# Side-chain replacements in a minibinder against a Kordia SMI1/KNR4 family protein

The starting design is an 86-residue minibinder that meets its target, an SMI1/KNR4 family protein from Kordia, through an N-terminal loop and several helices. All structures and binding outcomes here are computed by a model, not measured.

Target sequence: METMYMNNLQLWKEKYKRGKGVNLDKISTIESRYSINYPNAYKEFLAMAGIYCAAIPHGSHRFEYADENQLRAKELLNQYKLNHLIQKPFWVIATDSGAFWYFYLDDGDNPPVYRLDCEFYGDMDDIYTFGPVAESFQKWVEKAIDFYENDPENK

Starting binder: SVMPHNIYLSKEQLEKALEKWKKKFPDEANIRLLREAQAQSDKDLKARLRAARANRSSDLAVRRQAKITAALIEILLGLRFEERKE

Co-folded model of the target and the binder:
């Protein structure tokens, strides 16, 4: 399968065989249900490794948790009164405790990735609680793969 | 696999993050944590990061300390990763 953004992931998956993609019909179904168009980089990721990707920490990245992730992020923003920080349509890639990673739906086909830690926003430095963590979704995945490949425990 | 959450930071940004962490948490317990963590292997740091992230204590102070610890370890692992890349 030819890819525009996920060539590194494709090679990684061929080498390690530790990723499983979401059926294209399922991806389209979710887009229709939310009335959104996923960035192409994200669709490529989902098709290759959206069910499971060993290079991405936290199981919540798995597409089966997509609905729960959106609800959880909204719950966190309300609980901590942080809705003013995110005022455009966004999609939550993964959650972890009081934090989540996301991109904006209007940031193009390869959008930057952001992280917000609602529980500790304002308590710790911005670098760890709020802001961009990758200049594009492609880079976010590639860095995860770099860490996976440089971990001596991954054979 | 265990990796830093903010893996896209440059070496310069990570160095600045470490200095900010030191300023934010200057108490004796966190000074000891820093000294200990700097001396630990990547394997030990990754184990500590995994444990800190798995902390689901109902005690907010315990979870806060776990997040403080995780942030430090993420900075240190990031710096070590950047140094290995040259």
């Amino acid at each position: 399968m030819e890819t525009m953004y996920m060539n590194n992931l494709q090679l990684w998956k061929e080498k390690y065989k530790r990723g499983k993609g979401v059926n294209l019909d399922k991806i389209s179904t979710i887009e229709s249900r939310y009335s959104i168009n996923y960035p192409n980089a994200y669709k490529e990721f989902l098709a290759m490794a959206g069910i499971y990707c060993a290079a991405i920490p936290h199981g919540s990245h798995r597409f089966e948790y997509a609905d729960e992730n959106q609800l959880r992020a909204k719950e966190l923003l309300n609980q901590y009164k942080l809705n003013h920080l995110i005022q455009k349509p966004f999609w939550v890639i993964a959650t972890d405790s009081g934090a989540f990673w996301y991109f904006y739906l209007d940031d193009g086909d390869n959008p930057p990735v952001y992280r917000l830690d609602c529980e500790f926003y304002g308590d710790m430095d911005d670098i760890y609680t709020f802001g961009p963590v990758a200049e594009s979704f492609q880079k976010w995945v590639e860095k995860a793969i770099d860490f996976y490949e440089n971990d001596p425990e991954n054979k | 696999s265990v990796m830093p959450h903010n893996i896209y930071l440059s070496k310069e940004q990570l160095e600045k993050a470490l200095e900010k962490w030191k300023k934010k948490f200057p108490d004796e317990a966190n000074i000891r944590l820093l000294r200990e963590a700097q001396a630990q292997s990547d394997k030990d740091l990754k184990a500590r990061l995994r444990a800190a992230r798995a902390n689901r204590s109902s005690d907010l102070a315990v979870r806060r300390q776990a997040k403080i610890t995780a942030a430090l370890i993420e900075i240190l692992l990031g710096l070590r990763f950047e140094e290995r890349k040259e």

The binder's N-terminal loop lies across target Trp101, Arg115, Val133 and Phe147. Its first and fourth helices flank target Tyr128, with lysines and arginines meeting nearby acidic residues, while its third helix reaches target Asp151.

Each variant is compared with the baseline, the best design up to that point. Replaced residues always belong to the binder, and their contact partners to the target.

## 1. Positions 7, 20 and 81

This variant has serine in place of Ile7, proline in place of Lys20 and histidine in place of Phe81. Ile7 touches target Lys143 and Phe147, Lys20 forms a salt bridge with Asp125, and Phe81 rests against Asp146, Phe147 and Asn150.

The combination is predicted to be neutral, and the baseline stays. Pro20 loses the salt bridge, but Ser7 gains a backbone hydrogen bond to Lys143 and His81 keeps the same neighbours, so losses and gains may cancel.

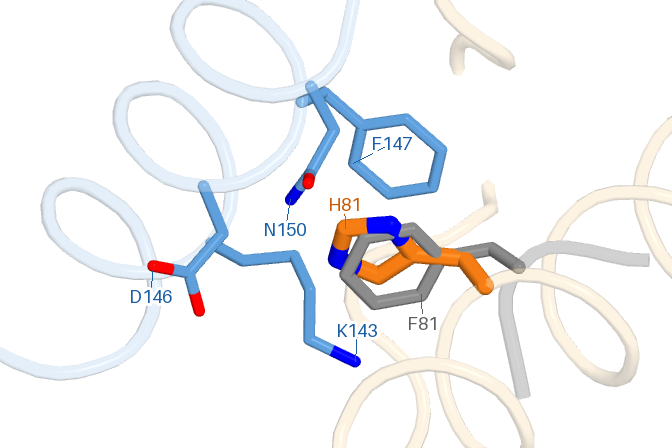
Histidine in place of Phe81 near Asp146, Phe147 and Asn150, with the old side chain gray, the new one orange and target residues blue. Each close-up shows one of several predicted models, with close polar atoms joined by dashes; the text follows the consensus of the predictions, so the two can differ.

## 2. Positions 20, 46 and 81

Arginine goes in place of both Lys20 and Lys46, and leucine in place of Phe81. The lysines pair with target Asp125 and Asp151, respectively, and Phe81 covers Asp146, Phe147 and Asn150.

These replacements are predicted to improve binding and form the new baseline. Both salt bridges survive, while Arg20 also reaches Ile127 and Arg46 packs against Phe147 and hydrogen-bonds to its backbone. Leu81 gives up Phe147, which binder Leu77 now touches. Arginine's broader reach may help, though no replacement is isolated.

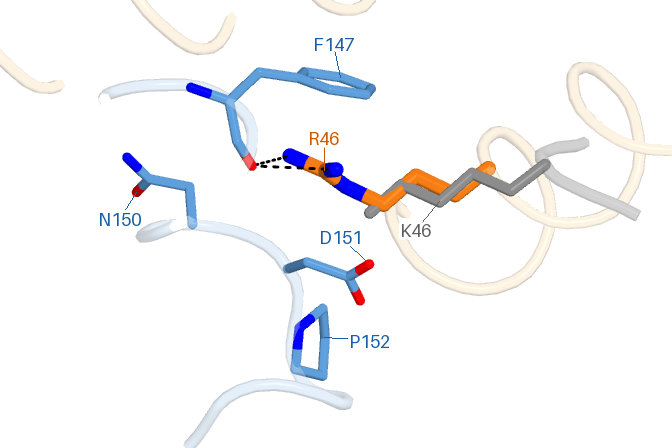
Arginine in place of Lys46, with target Phe147 and Asp151.

## 3. Positions 5, 21 and 46

The replacements are aspartate in place of His5, phenylalanine in place of Trp21 and lysine in place of Arg46. His5 has no stable contact in this baseline, Trp21 packs against target Tyr128, and Arg46 engages Phe147 and Asp151.

The variant is predicted to be deleterious and is dropped. Asp5 gains a salt bridge to Arg115 and a hydrogen bond to His58, although it lies near the like-charged Asp96. Phe21 only grazes Tyr128 and Lys46 lacks arginine's hydrogen bond, losses that may outweigh the gains.

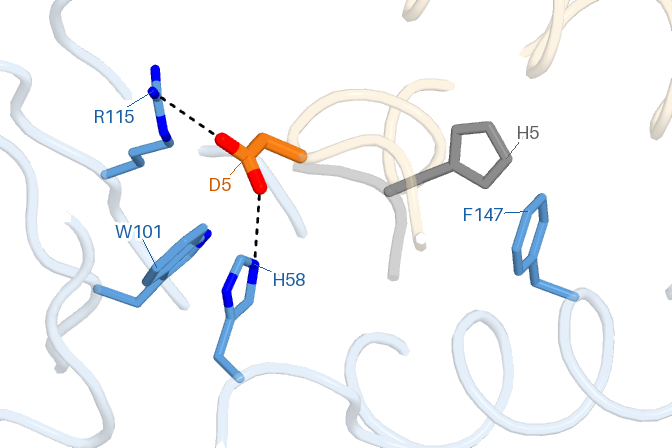
Aspartate in place of His5, with target His58, Trp101 and Arg115.

## 4. Positions 7, 37 and 81

Valine is tried in place of Ile7 and Ala37, with phenylalanine in place of Leu81. Of the old residues, only Leu81 makes lasting contact, with target Asp146 and Asn150.

The set is predicted to impair binding, leaving the baseline unchanged. Val7 meets Lys143, Val37 stays off the interface, and Phe81 trades Asn150 for Lys143 and Phe147. These contacts do not explain the decline.

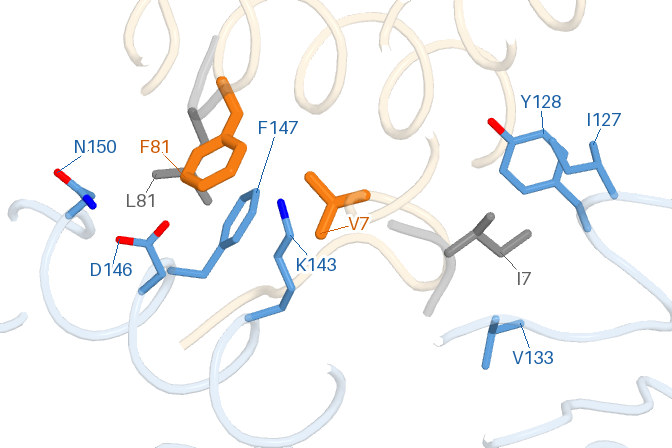
Phenylalanine in place of Leu81 and valine in place of Ile7, with target Lys143, Asp146 and Phe147.

## 5. Positions 5, 71 and 84

This variant carries aspartate in place of His5, isoleucine in place of Ala71 and leucine in place of Arg84. His5 lacks a consistent partner, Ala71 sits against target Tyr128, and Arg84 brushes Asn150.

Together they are predicted to improve binding greatly, and all enter the baseline. Asp5 again pairs with Arg115 and His58, adding a backbone hydrogen bond with Trp101. Ile71 offers Tyr128 a larger nonpolar surface, while Leu84 remains peripheral. Charge pairing and fuller packing plausibly contribute, but variant 3 shows that Asp5 does not guarantee a gain.

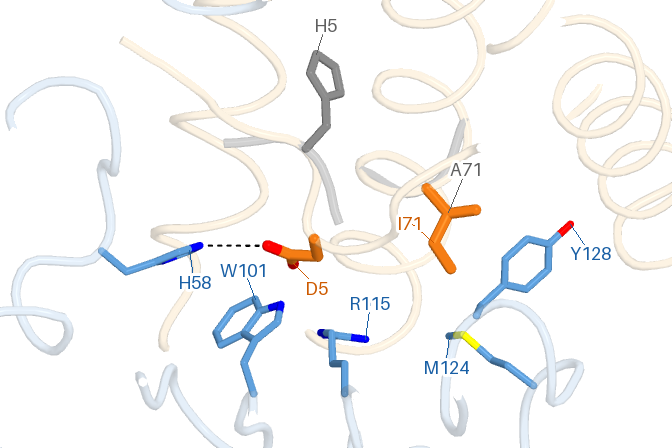
Aspartate in place of His5 and isoleucine in place of Ala71, with target Arg115 and Tyr128 and the old binder overlaid on the new pose.

## 6. Position 46

Phenylalanine is tried in place of Arg46, which forms a salt bridge with target Asp151 and a hydrogen bond to the Phe147 backbone.

The replacement is predicted to be beneficial and is carried forward. Phe46 spreads across Phe147, Asn150, Asp151 and Pro152, suggesting that broad packing is worth more here than the polar bonds. Elsewhere, binder Ser1 gains a hydrogen bond to the target Ala54 backbone, and binder Met3 reaches target Ile56.

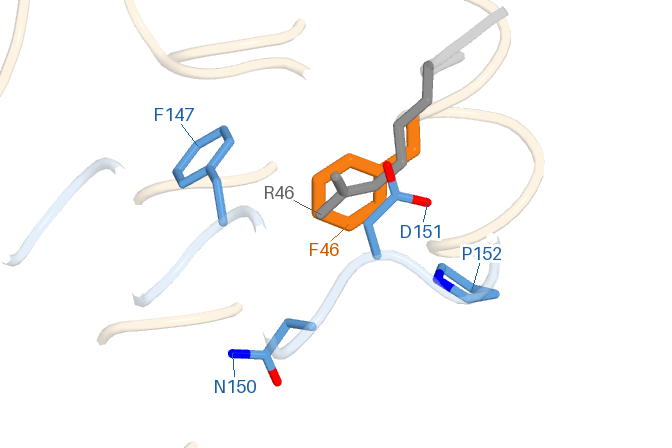
Phenylalanine in place of Arg46, with target Phe147, Asn150, Asp151 and Pro152.

## 7. Positions 7, 21 and 46

Phenylalanine goes in place of Ile7 and Trp21, and arginine in place of Phe46. Ile7 and Trp21 now only skim target Val133 and Tyr128, respectively, whereas Phe46 covers the patch around Pro152.

This variant is predicted to impair binding severely and is discarded. Phe7 makes little contact, and Phe21 forms a backbone hydrogen bond to Tyr128. Arg46 recovers its polar bonds but leaves Asn150 and Pro152. Reversing variant 6 probably accounts for part of the loss.

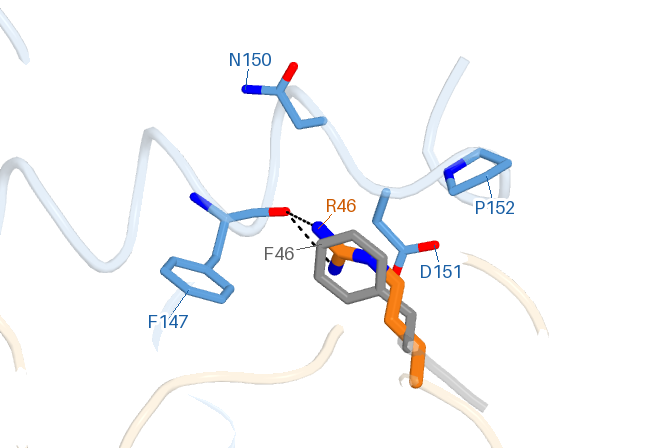
Arginine in place of Phe46, with target Phe147, Asp151 and Pro152.

## 8. Positions 5, 71 and 81

Histidine is restored in place of Asp5, alanine in place of Ile71 and phenylalanine in place of Leu81. Asp5 engages target Trp101 and Arg115, Ile71 meets Tyr128, and Leu81 touches Asp146, Phe147 and Asn150.

The reversions are predicted to be strongly deleterious, so the baseline holds. His5 lacks the salt bridge and backbone hydrogen bond, while Ala71 and Phe81 keep their predecessors' partners. The result fits a role for Asp5, Ile71 or both, without separating them from position 81.

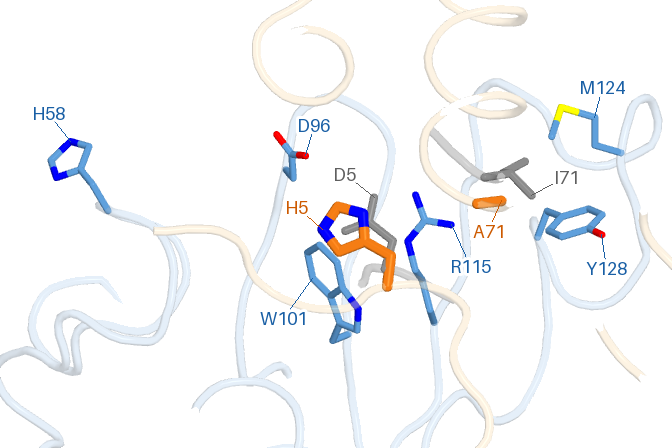
Histidine in place of Asp5 and alanine in place of Ile71, with target Trp101, Arg115 and Tyr128.

## 9. Position 6

The sole replacement is aspartate in place of Asn6, which lies against target Tyr128.

It is predicted to impair binding and is not kept. Asp6 merely brushes Pro132, and neighbouring binder Asp5 loses its bonds to target Trp101 and Arg115. A second negative charge may displace the loop.

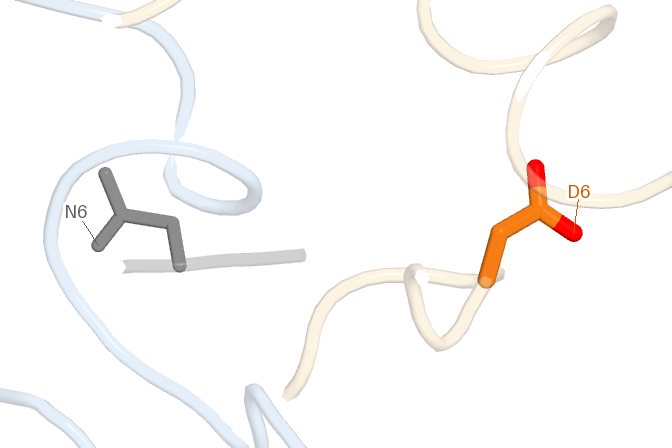
Aspartate in place of Asn6, with the old binder overlaid on the new pose and no target residue near enough to show.

## 10. Positions 2, 3 and 17

Here phenylalanine stands in place of Val2, leucine in place of Met3 and valine in place of Ala17. Met3 nestles among target Ile56, Pro57, Trp140 and Ala144. Val2 lightly touches Pro57, Phe147 and Asp151, and Ala17 grazes Tyr128.

The changes are predicted to impair binding sharply and are set aside. Val17 packs against Ile127 and Tyr128, but Phe2 has no stable partner and Leu3 only skims Pro57 and His58. Binder Ser1 and Asp5 also lose hydrogen bonds, suggesting that the N-terminus comes unseated.

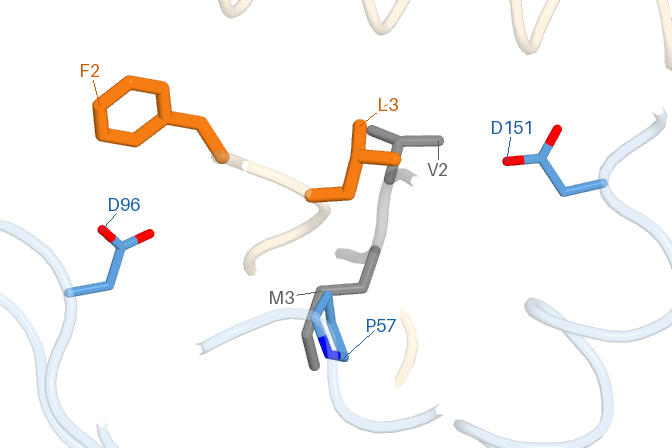
Leucine in place of Met3 and phenylalanine in place of Val2, with target Pro57, Asp96 and Asp151 and the old binder overlaid on the new pose.

## 11. Positions 21, 24 and 25

This variant has leucine in place of Trp21, tyrosine in place of Lys24 and threonine in place of Phe25. Trp21 and Phe25 make marginal contact with target Tyr128, as Lys24 does with Asp125.

The trio is predicted to be deleterious, and the baseline stands. Leu21 packs against Ile127 and Tyr128, while Tyr24 and Thr25 remain marginal. The binder shifts, and its Met3 leaves target Ile56 and Pro57, which may outweigh the local gain.

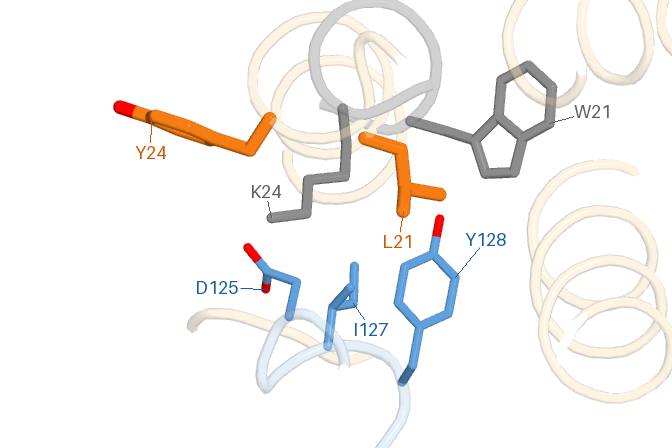
Leucine in place of Trp21 and tyrosine in place of Lys24, with target Asp125, Ile127 and Tyr128.

## 12. Position 16

Glutamate goes in place of Lys16, a first-helix residue without a lasting target contact.

The charge reversal is predicted to leave binding essentially unchanged and is not adopted. Glu16 also finds no partner, which probably explains the tolerance.

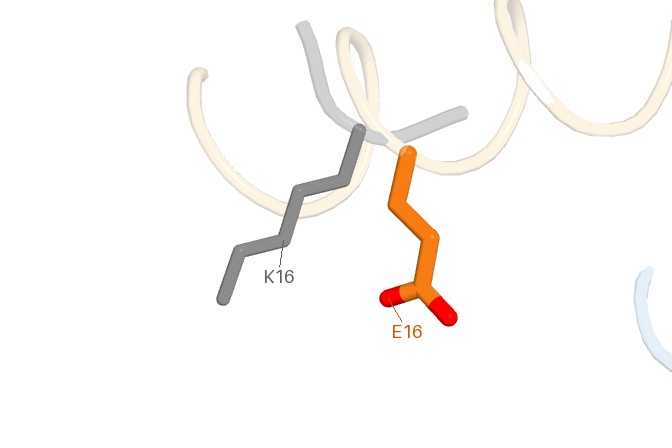
Glutamate in place of Lys16, with no target residue near enough to show.

## 13. Positions 56, 77 and 84

The replacements are serine in place of Arg56, alanine in place of Leu77 and methionine in place of Leu84. Arg56 pairs with target Asp96, Leu77 rests on Phe147, and Leu84 brushes Asn150.

The variant is predicted to be highly deleterious and is dropped. Met84 packs against Asn150, but Ser56 loses the salt bridge and Ala77 offers Phe147 less surface. Either shortened side chain could be responsible.

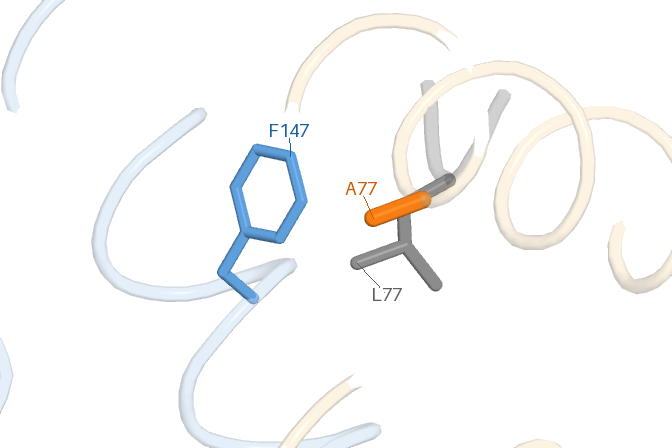
Alanine in place of Leu77, with target Phe147.

## 14. Position 2

Arginine is tried in place of Val2, which lightly touches target Pro57, Phe147 and Asp151.

This single change is predicted to impair binding markedly, so valine stays. Arg2 finds no stable partner, binder Ser1 loses its bond to target Ala54, and binder Met3 leaves target Ile56 and Pro57. As in variant 10, a large side chain here appears to dislodge the N-terminus.

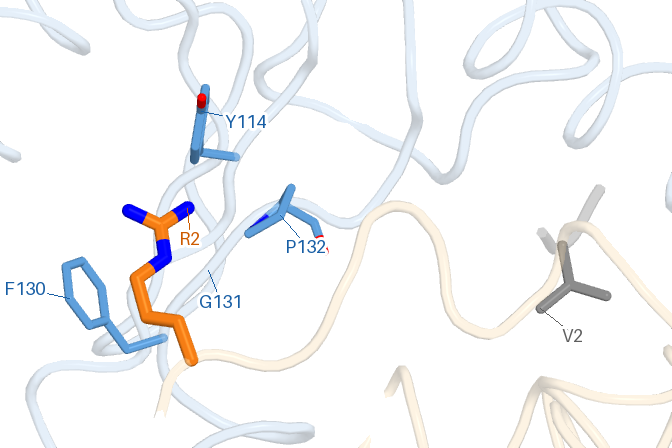
Arginine in place of Val2, with target Tyr114, Phe130, Gly131 and Pro132 and the old binder overlaid on the new pose.

## 15. Positions 5, 6 and 85

Phenylalanine goes in place of Asp5, valine in place of Asn6 and tyrosine in place of Lys85. Asp5 engages target Trp101 and Arg115, Asn6 touches Tyr128, and Lys85 pairs with Asp146 near the like-charged Lys143.

The combination is predicted to be strongly deleterious and is discarded. Phe5 retains only packing against Arg115, Val6 loses contact, and Tyr85 just reaches Asp146. The missing salt bridges are a likely cause.

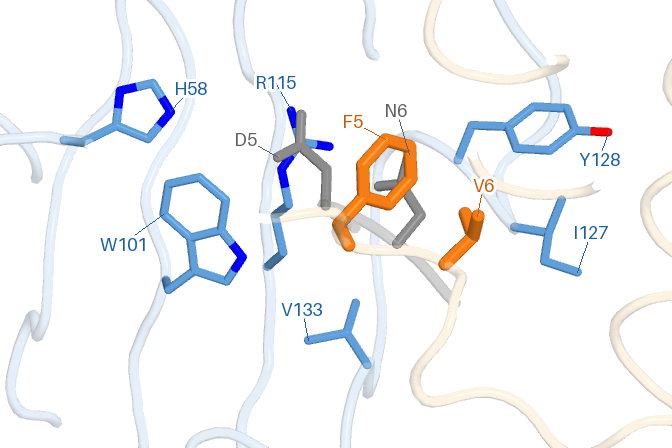
Phenylalanine in place of Asp5 and valine in place of Asn6, with target Trp101, Arg115 and Tyr128.

## 16. Position 46

Isoleucine is tried in place of Phe46, which spans target Phe147, Asn150, Asp151 and Pro152.

The replacement is predicted to impair binding, and phenylalanine is retained. Ile46 touches only Asp151, suggesting that this patch needs the breadth of a ring as well as nonpolar character.

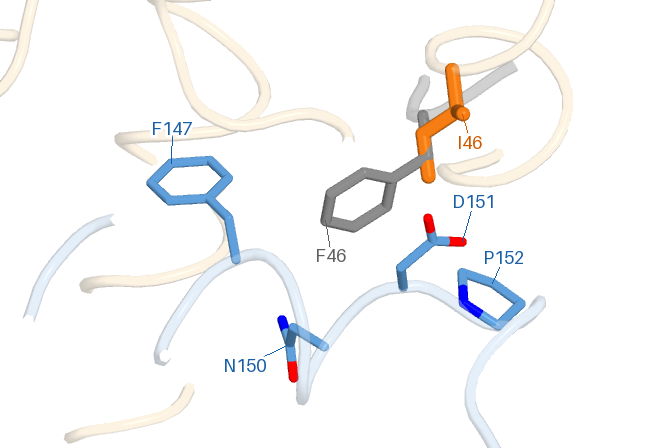
Isoleucine in place of Phe46, with target Phe147, Asn150, Asp151 and Pro152.

## The best design and what the target favors

Variant 6 is the best overall, with a confidently modelled interface and predicted binding far better than at the start. It carries Asp5, Arg20, Phe46, Ile71, Leu81 and Leu84.

Final binder: SVMPDNIYLSKEQLEKALERWKKKFPDEANIRLLREAQAQSDKDLFARLRAARANRSSDLAVRRQAKITAILIEILLGLRLEELKE

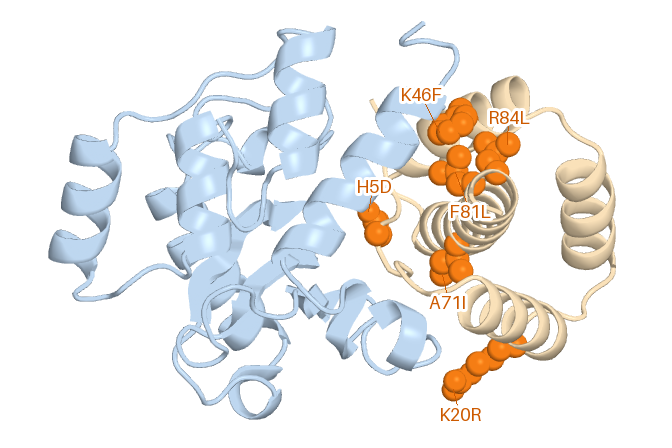
The final complex, with the target pale blue, the binder pale orange and side chains that differ from the start as orange spheres.

The predictions favor a closely seated N-terminal loop: compact valine at binder position 2, Met3 against target Ile56, Pro57 and Trp140, Asp5 paired with target Arg115, and neutral Asn6. At position 46, they prefer phenylalanine to arginine or isoleucine for covering target Phe147 and Pro152.

They also favor substantial aliphatic side chains on the fourth helix, with Ile71 on target Tyr128 and Leu77 and Leu81 by target Phe147, although these are only tested in combinations. Basic residues complete the modelled interface: binder Arg20, Arg56, Arg63, Arg64 and Lys67 pair with target Asp125, Asp96, Glu119, Asp123 and Asp117, respectively.

The predictions argue against bulk at position 2, an acid at position 6 and, less conclusively, removing the acid at 5 or shortening residues 56 and 77. Even a lightly touching residue can matter when it appears to hold its neighbours in position.